Interviewer: Which surface of the target, a Myb-like domain-containing protein from rosids, does this nanobody cover?

The target sequence is: MSGNSEAIPNAAQSTSTRRKSPKWTTDQNLVLLSGWIKFGTGSIVSRNKKCESYWGKIAEYCNEHCSFDPPRDGISCKNHYNYMNPKLAKWVGAYDSAKRLQQSGWSEQDVLAKAHDLNSSANKGSFNLMQEWLNVRDQPSYRS

The starting nanobody is: EVQLVESGGGLVQAGGSLRLSCVASGITKLNHLVAWYRQPPGNERDWVATIIGSARKYADSVKGRFTVSRDNAKNTLYLQMNSLEPEDTATYYCWDLFYDIWGQGTLVTVSS

Co-folded model of the target and the binder:
Amino acid sequence: MSGNSEAIPNAAQSTSTRRKSPKWTTDQNLVLLSGWIKFGTGSIVSRNKKCESYWGKIAEYCNEHCSFDPPRDGISCKNHYNYMNPKLAKWVGAYDSAKRLQQSGWSEQDVLAKAHDLNSSANKGSFNLMQEWLNVRDQPSYRS
Amino acid sequence: EVQLVESGGGLVQAGGSLRLSCVASGITKLNHLVAWYRQPPGNERDWVATIIGSARKYADSVKGRFTVSRDNAKNTLYLQMNSLEPEDTATYYCWDLFYDIWGQGTLVTVSS
């Protein structure tokens, strides 16, 4: 009986600074979310949220109201929204769970701390879209 | 209900200055994402400037002459307009990006 099983690869912890491709700033994220909400008015019946003309309108809106270098196109906006939206949705779930666990005497800070714990336990990584959520939390798409 | 009210318009000589205000009410968050638009007589509304968080962006026609700012304690956005030209004559509106609402407008007339 001979034969080596393949070595289990060790996951190397990445400690290097990321080389920079352009990232979206918080302000750029906010304009993208506002565009998605604006052009999603009537979203109950809108089936075009994923088509090129829809994301093209969002891109034009983004480039008008905020500086992007380079200017974003519909594909860039769609891809970035698809990056943010799952994180926001998971956070809303964690916040809702923390609200359900809220006890007498808890402050909003206590609820948020619990939500961060729940989010980290259930999802990979910490939640880093707090300012974005604070600006959209009262919109129908983001309410519990 | 969310409401925006512009003020500060008036008659001014070319080369002069005005400061417009946009007061927001019924909004509980402190971060207003607001744009300024203007509508010259008989024309469409044209974008002037946008303030989002710390970012400010200006139309080329007003860059260097107009400045947007915010006073969060008063829930007020400002448009400082310097070196005014007769072509700046318009009704100026503020518009909230998230609530998709407009103010009533304030008229600016720049005489030569």

Designer: It covers a mostly helical patch spanning target Asp27 to Lys38, Tyr61 to Cys66, and the area around Asn135. Numbering is sequential along each chain, with no antibody scheme. All structures and changes in binding here are predictions, not measurements.

Interviewer: What happens with binder threonine 50 to aspartate and tryptophan 95 to isoleucine?

Designer: That mutant is predicted to be strongly deleterious. In the starting design, Thr50 in CDR2 hydrogen-bonds to target His65, and Trp95 in CDR3 lies against target Lys38, Tyr61 and His65. The mutant has no reliable placement, so the loss cannot be traced to either substitution.

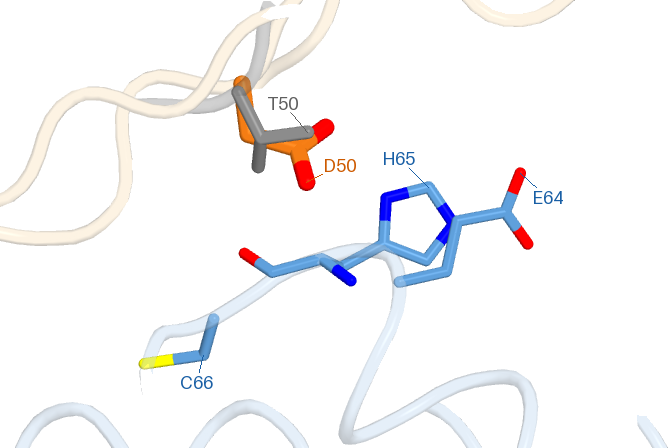
Threonine 50 to aspartate near target Glu64, His65 and Cys66, with the old side chain gray, the new one orange and target residues blue. Here and below, any dashes link polar atoms that lie close in one sampled model; the text counts only contacts that most of the models share.

Interviewer: And phenylalanine 98 to histidine with tyrosine 99 to methionine, in CDR3?

Designer: This too is predicted to be strongly deleterious. Binder Phe98 nestles among target Leu30, Leu33, Ser34, Ile37, Asn135 and Val136. Histidine keeps only Asn135 of these, although it hydrogen-bonds there and to target Gln139. Position 99 is peripheral either way, so lost hydrophobic contact is the likely cost.

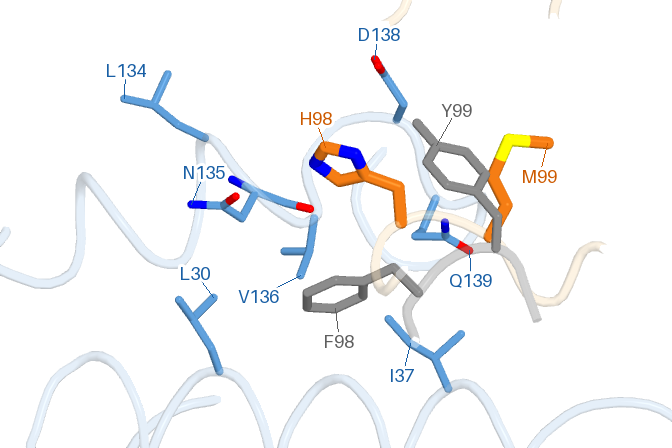
Phenylalanine 98 to histidine and tyrosine 99 to methionine, near target Leu30, Ile37, Asn135 and Gln139.

Interviewer: What about histidine 32 to aspartate and isoleucine 52 to valine?

Designer: The pair is predicted to be beneficial and becomes the running best. In CDR1, His32 has no stable partner, whereas Asp32 hydrogen-bonds to target Gln131 and Asn135, whose amides suit a carboxylate. In CDR2, the smaller Val52 gives up target His65 but retains Asp27, Leu30, Val31 and Cys66. The new bonds may explain the gain, though neither substitution appears alone.

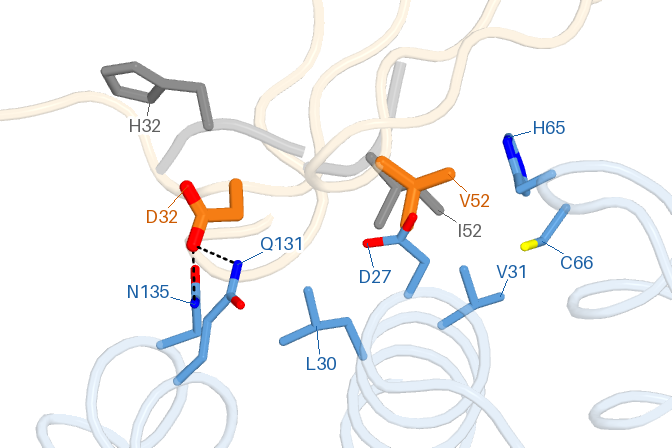
Histidine 32 to aspartate and isoleucine 52 to valine, near target Asp27, Val31, Gln131 and Asn135.

Interviewer: From there, valine 52 to leucine and tyrosine 99 to valine?

Designer: They are predicted to be deleterious. Leu52 loses target Val31, binder Ser54 loses its hydrogen bonds to target Asp27, and binder Trp95 leaves target Lys38. Position 99 stays marginal, so perhaps leucine's shape displaces CDR2.

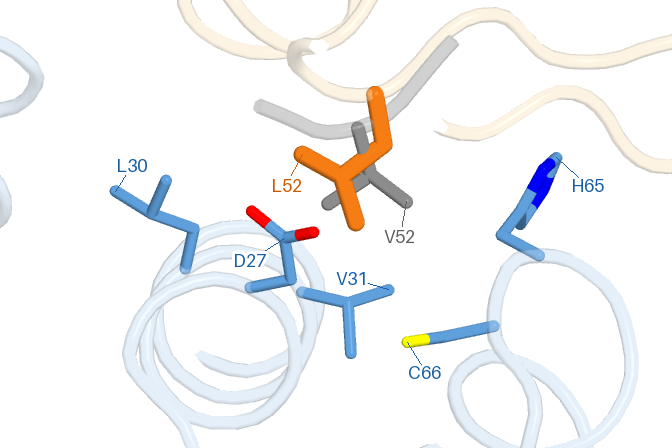
Valine 52 to leucine, near target Asp27, Leu30, Val31 and Cys66.

Interviewer: How does threonine 50 to aspartate fare with leucine 97 to tryptophan?

Designer: It is predicted to be strongly deleterious, with no dependable bound structure. Binder Thr50 and Leu97, in CDR3, both rest against target His65. A buried charge or a bulky ring could disturb that fit.

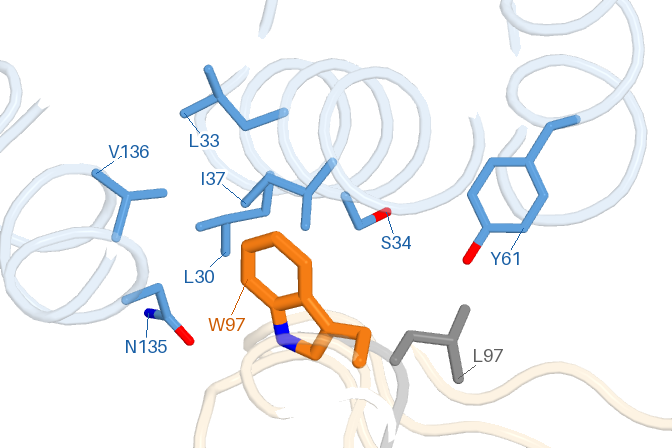
Leucine 97 to tryptophan, near target Ser34, Ile37 and Tyr61.

Interviewer: Alanine 35 to serine and lysine 57 to tyrosine?

Designer: Again, the mutant is predicted to be strongly deleterious. Ala35 in CDR1 only grazes target His65, but Lys57 in CDR2 hydrogen-bonds to the backbone of target Asn63, Glu64 and Cys66. Tyrosine probably cannot engage those carbonyls as lysine's ammonium group does, though the mutant's placement is uncertain.

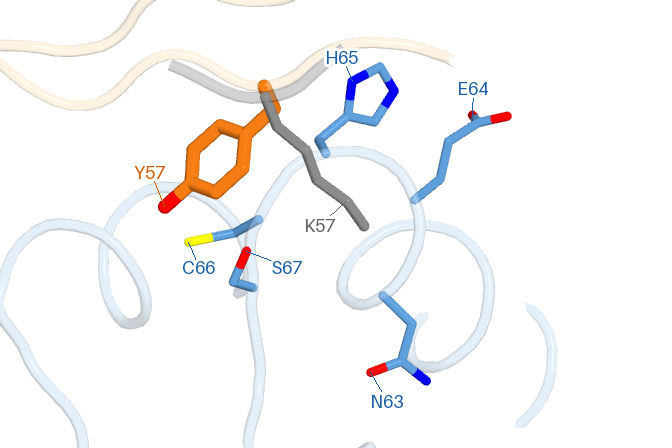
Lysine 57 to tyrosine, overlaid on the earlier design's pose, near target Asn63, Glu64 and Cys66.

Interviewer: What of phenylalanine 98 to glutamate with tyrosine 99 to glycine?

Designer: The effect is predicted to be strongly deleterious, and no convincing complex emerges. Glutamate would bring charge into the largely nonpolar site of binder Phe98, while glycine may loosen CDR3.

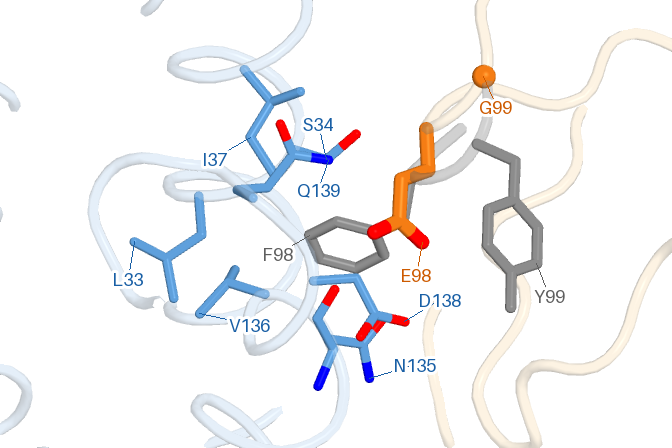
Phenylalanine 98 to glutamate and tyrosine 99 to glycine, near target Ile37, Val136 and Gln139.

Interviewer: And leucine 33 to isoleucine with tryptophan 95 to histidine?

Designer: That combination is predicted to be deleterious. Ile33 in CDR1 keeps target Val31 and adds Leu30, but His95 lacks tryptophan's contact with target Lys38. The binder also loses hydrogen bonds to target Cys66 and Ser34, suggesting a wider shift.

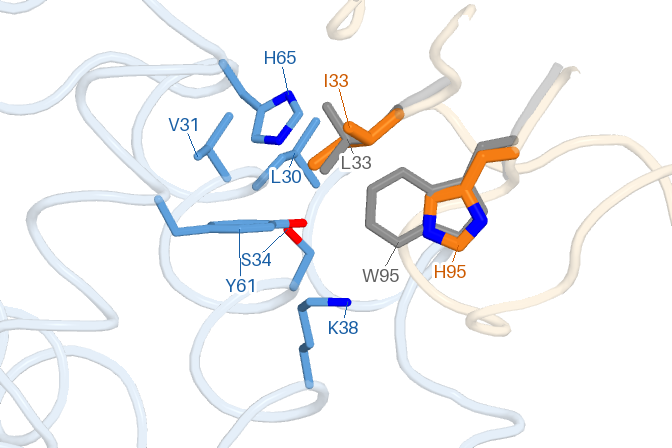
Leucine 33 to isoleucine and tryptophan 95 to histidine, near target Leu30, Val31 and Lys38.

Interviewer: Asparagine 31 to lysine and glycine 53 to asparagine?

Designer: These are predicted to be beneficial, and both join the running best. The old residues only brush the target. Lys31 in CDR1 now forms a salt bridge with target Asp138, hydrogen-bonds to the Leu134 backbone and lies along Asn135. Asn53 in CDR2 hydrogen-bonds to target Asp27 and Gln131. These gains apparently outweigh binder Val52 leaving target Val31 and Cys66, and binder Ser54 losing a backbone bond.

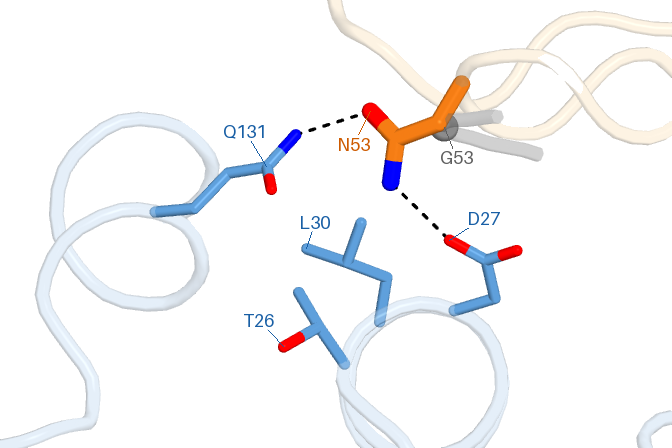
Glycine 53 to asparagine, near target Asp27, Leu30 and Gln131.

Interviewer: What follows from alanine 55 to arginine and lysine 57 to serine?

Designer: This CDR2 mutant is predicted to be deleterious. Arg55 gains a salt bridge to target Asp27, but Ser57 trades lysine's network for a bond to the backbone of target His65. Serine is presumably too short to replace it.

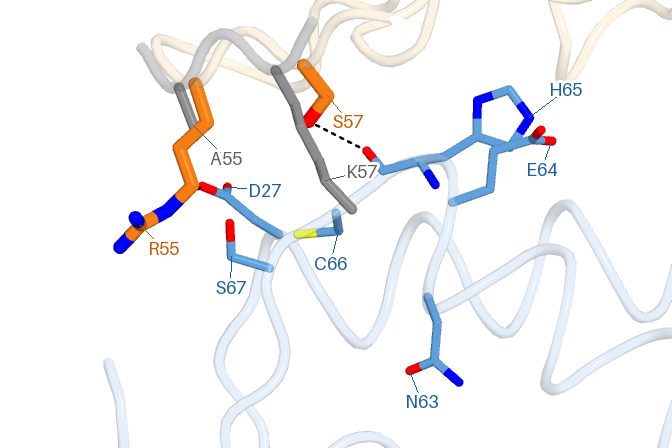
Alanine 55 to arginine and lysine 57 to serine, near target Asp27, Glu64, His65 and Cys66.

Interviewer: Suppose we take asparagine 53 back to glycine, with phenylalanine 98 to isoleucine?

Designer: That is predicted to be neutral, so the running best stands. Gly53 loses asparagine's hydrogen bonds, and Ile98 touches only target Ser34 and Val136. Binder Val52 regains target Val31 and Cys66, which may compensate, but the contacts do not fully explain this tolerance.

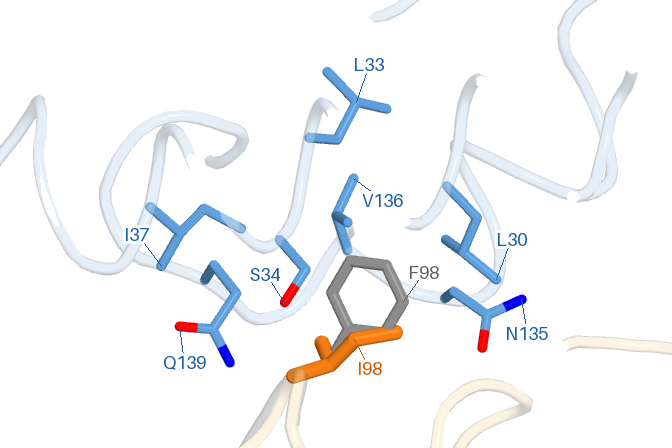
Phenylalanine 98 to isoleucine, near target Leu30, Ser34, Ile37 and Val136.

Interviewer: Leucine 33 to glutamate with phenylalanine 98 to glutamine?

Designer: Together they are predicted to be strongly deleterious, leaving the binding mode unresolved. Binder Leu33 covers target Val31, and binder Phe98 fills the neighbouring hydrophobic site. Polar replacements would probably shed water there with little in return.

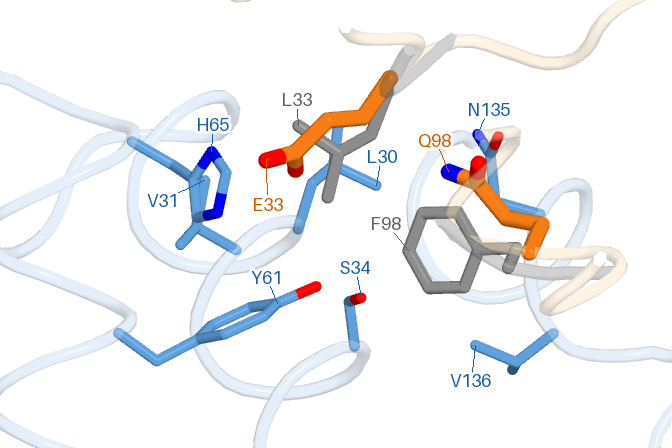
Leucine 33 to glutamate and phenylalanine 98 to glutamine, overlaid on the earlier design's pose, near target Leu30, Val31 and Val136.

Interviewer: How about threonine 50 to tyrosine and lysine 57 to arginine?

Designer: This pairing is predicted to be strongly deleterious and cannot be placed reliably. Tyrosine may crowd target His65, where threonine hydrogen-bonds. Arginine preserves lysine's charge, but perhaps not its fit to the target backbone.

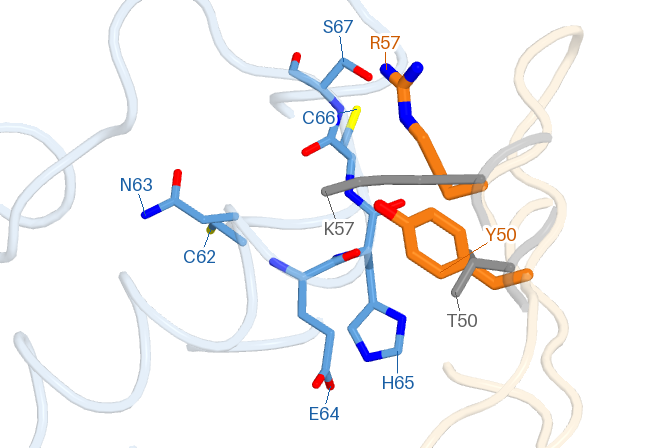
Threonine 50 to tyrosine and lysine 57 to arginine, overlaid on the earlier design's pose, near target Asn63, Glu64 and His65.

Interviewer: And alanine 35 to valine with lysine 57 to tyrosine?

Designer: It is predicted to be strongly deleterious, without a trustworthy complex. Both Tyr57 mutants fare alike, pointing to the loss of lysine's backbone bonds, but both also enlarge binder Ala35 beside target His65.

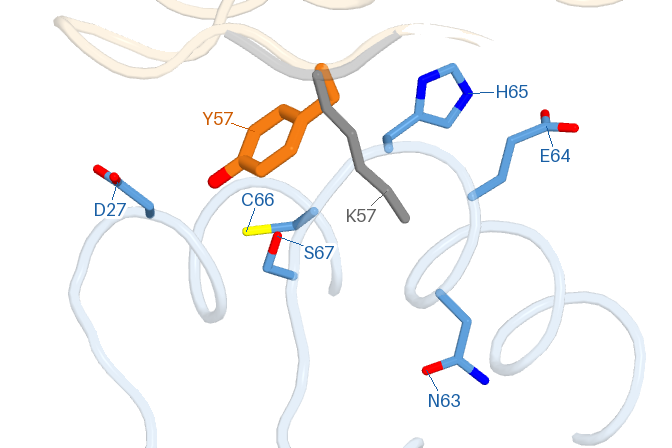
Lysine 57 to tyrosine, overlaid on the earlier design's pose, near target Asp27, Glu64 and Cys66.

Interviewer: What do leucine 33 to methionine and leucine 97 to tyrosine do?

Designer: They are predicted to be deleterious. Met33 adds contact with target Ser34, and Tyr97 reaches target Tyr61 and hydrogen-bonds to His65. However, binder Tyr37 and Thr50 no longer sit snugly against that histidine, so the new ring may compete with its existing partners.

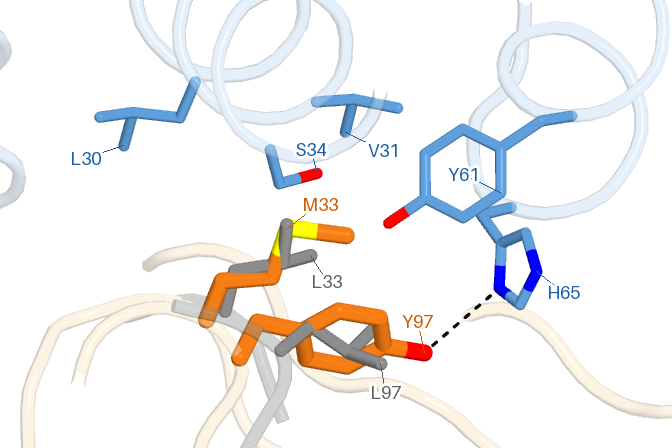
Leucine 33 to methionine and leucine 97 to tyrosine, near target Val31, Ser34, Tyr61 and His65.

Interviewer: At the same positions, leucine 33 to phenylalanine and leucine 97 to glutamine?

Designer: Here the change is predicted to be strongly deleterious, with no clear bound arrangement. Phenylalanine may be too bulky against target Val31, and glutamine may poorly replace leucine's nonpolar contact with target His65.

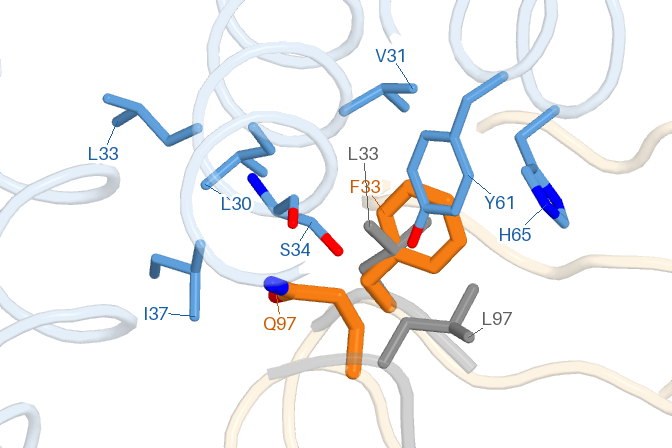
Leucine 33 to phenylalanine and leucine 97 to glutamine, overlaid on the earlier design's pose, near target Val31, Ser34 and His65.

Interviewer: Valine 52 to tryptophan and lysine 57 to methionine?

Designer: The mutant is predicted to be strongly deleterious, and its position on the target is uncertain. Tryptophan may overfill valine's space beside target Asp27 and Leu30, while methionine cannot donate lysine's hydrogen bonds.

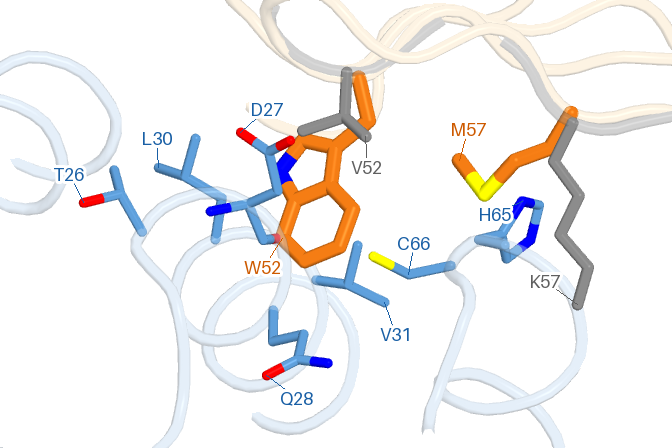
Valine 52 to tryptophan and lysine 57 to methionine, overlaid on the earlier design's pose, near target Asp27, Leu30 and Cys66.

Interviewer: Which design is best overall?

Designer: It carries asparagine 31 to lysine, histidine 32 to aspartate, isoleucine 52 to valine and glycine 53 to asparagine. Relative to the start, this set is predicted to be strongly beneficial, and the interface is modelled with confidence.

Its sequence is: EVQLVESGGGLVQAGGSLRLSCVASGITKLKDLVAWYRQPPGNERDWVATIVNSARKYADSVKGRFTVSRDNAKNTLYLQMNSLEPEDTATYYCWDLFYDIWGQGTLVTVSS

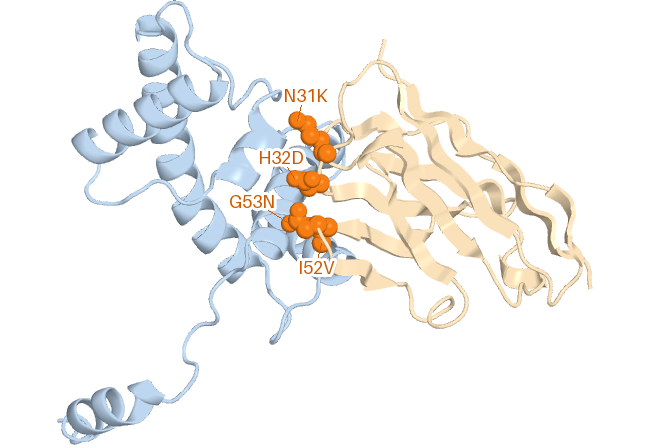
The whole final complex, with the target pale blue, the binder pale orange and side chains that differ from the start as orange spheres.

Interviewer: So what does this target want from a binder?

Designer: The predictions favor a hydrophobic centre bordered by well-matched polar groups. Binder position 98 suits a nonpolar side chain facing target Val136 and its neighbours: phenylalanine, or isoleucine at least alongside Gly53. Moderately sized aliphatic residues suit binder positions 33, 52 and 97. Binder Thr50 and Leu97, with framework Tyr37 and Trp47, surround target His65, while binder Lys57 holds the adjacent backbone. On the other side, binder Lys31 and Asp32 complement target Asp138, Asn135 and Gln131, and binder Asn53 adds bonds that may be dispensable.

The predictions disfavor polar residues at binder position 98, large rings at 33, 50, 52 or 97, and replacing Thr50, Lys57 or Trp95. Because every mutant pairs two substitutions, each of these single-position preferences remains an inference.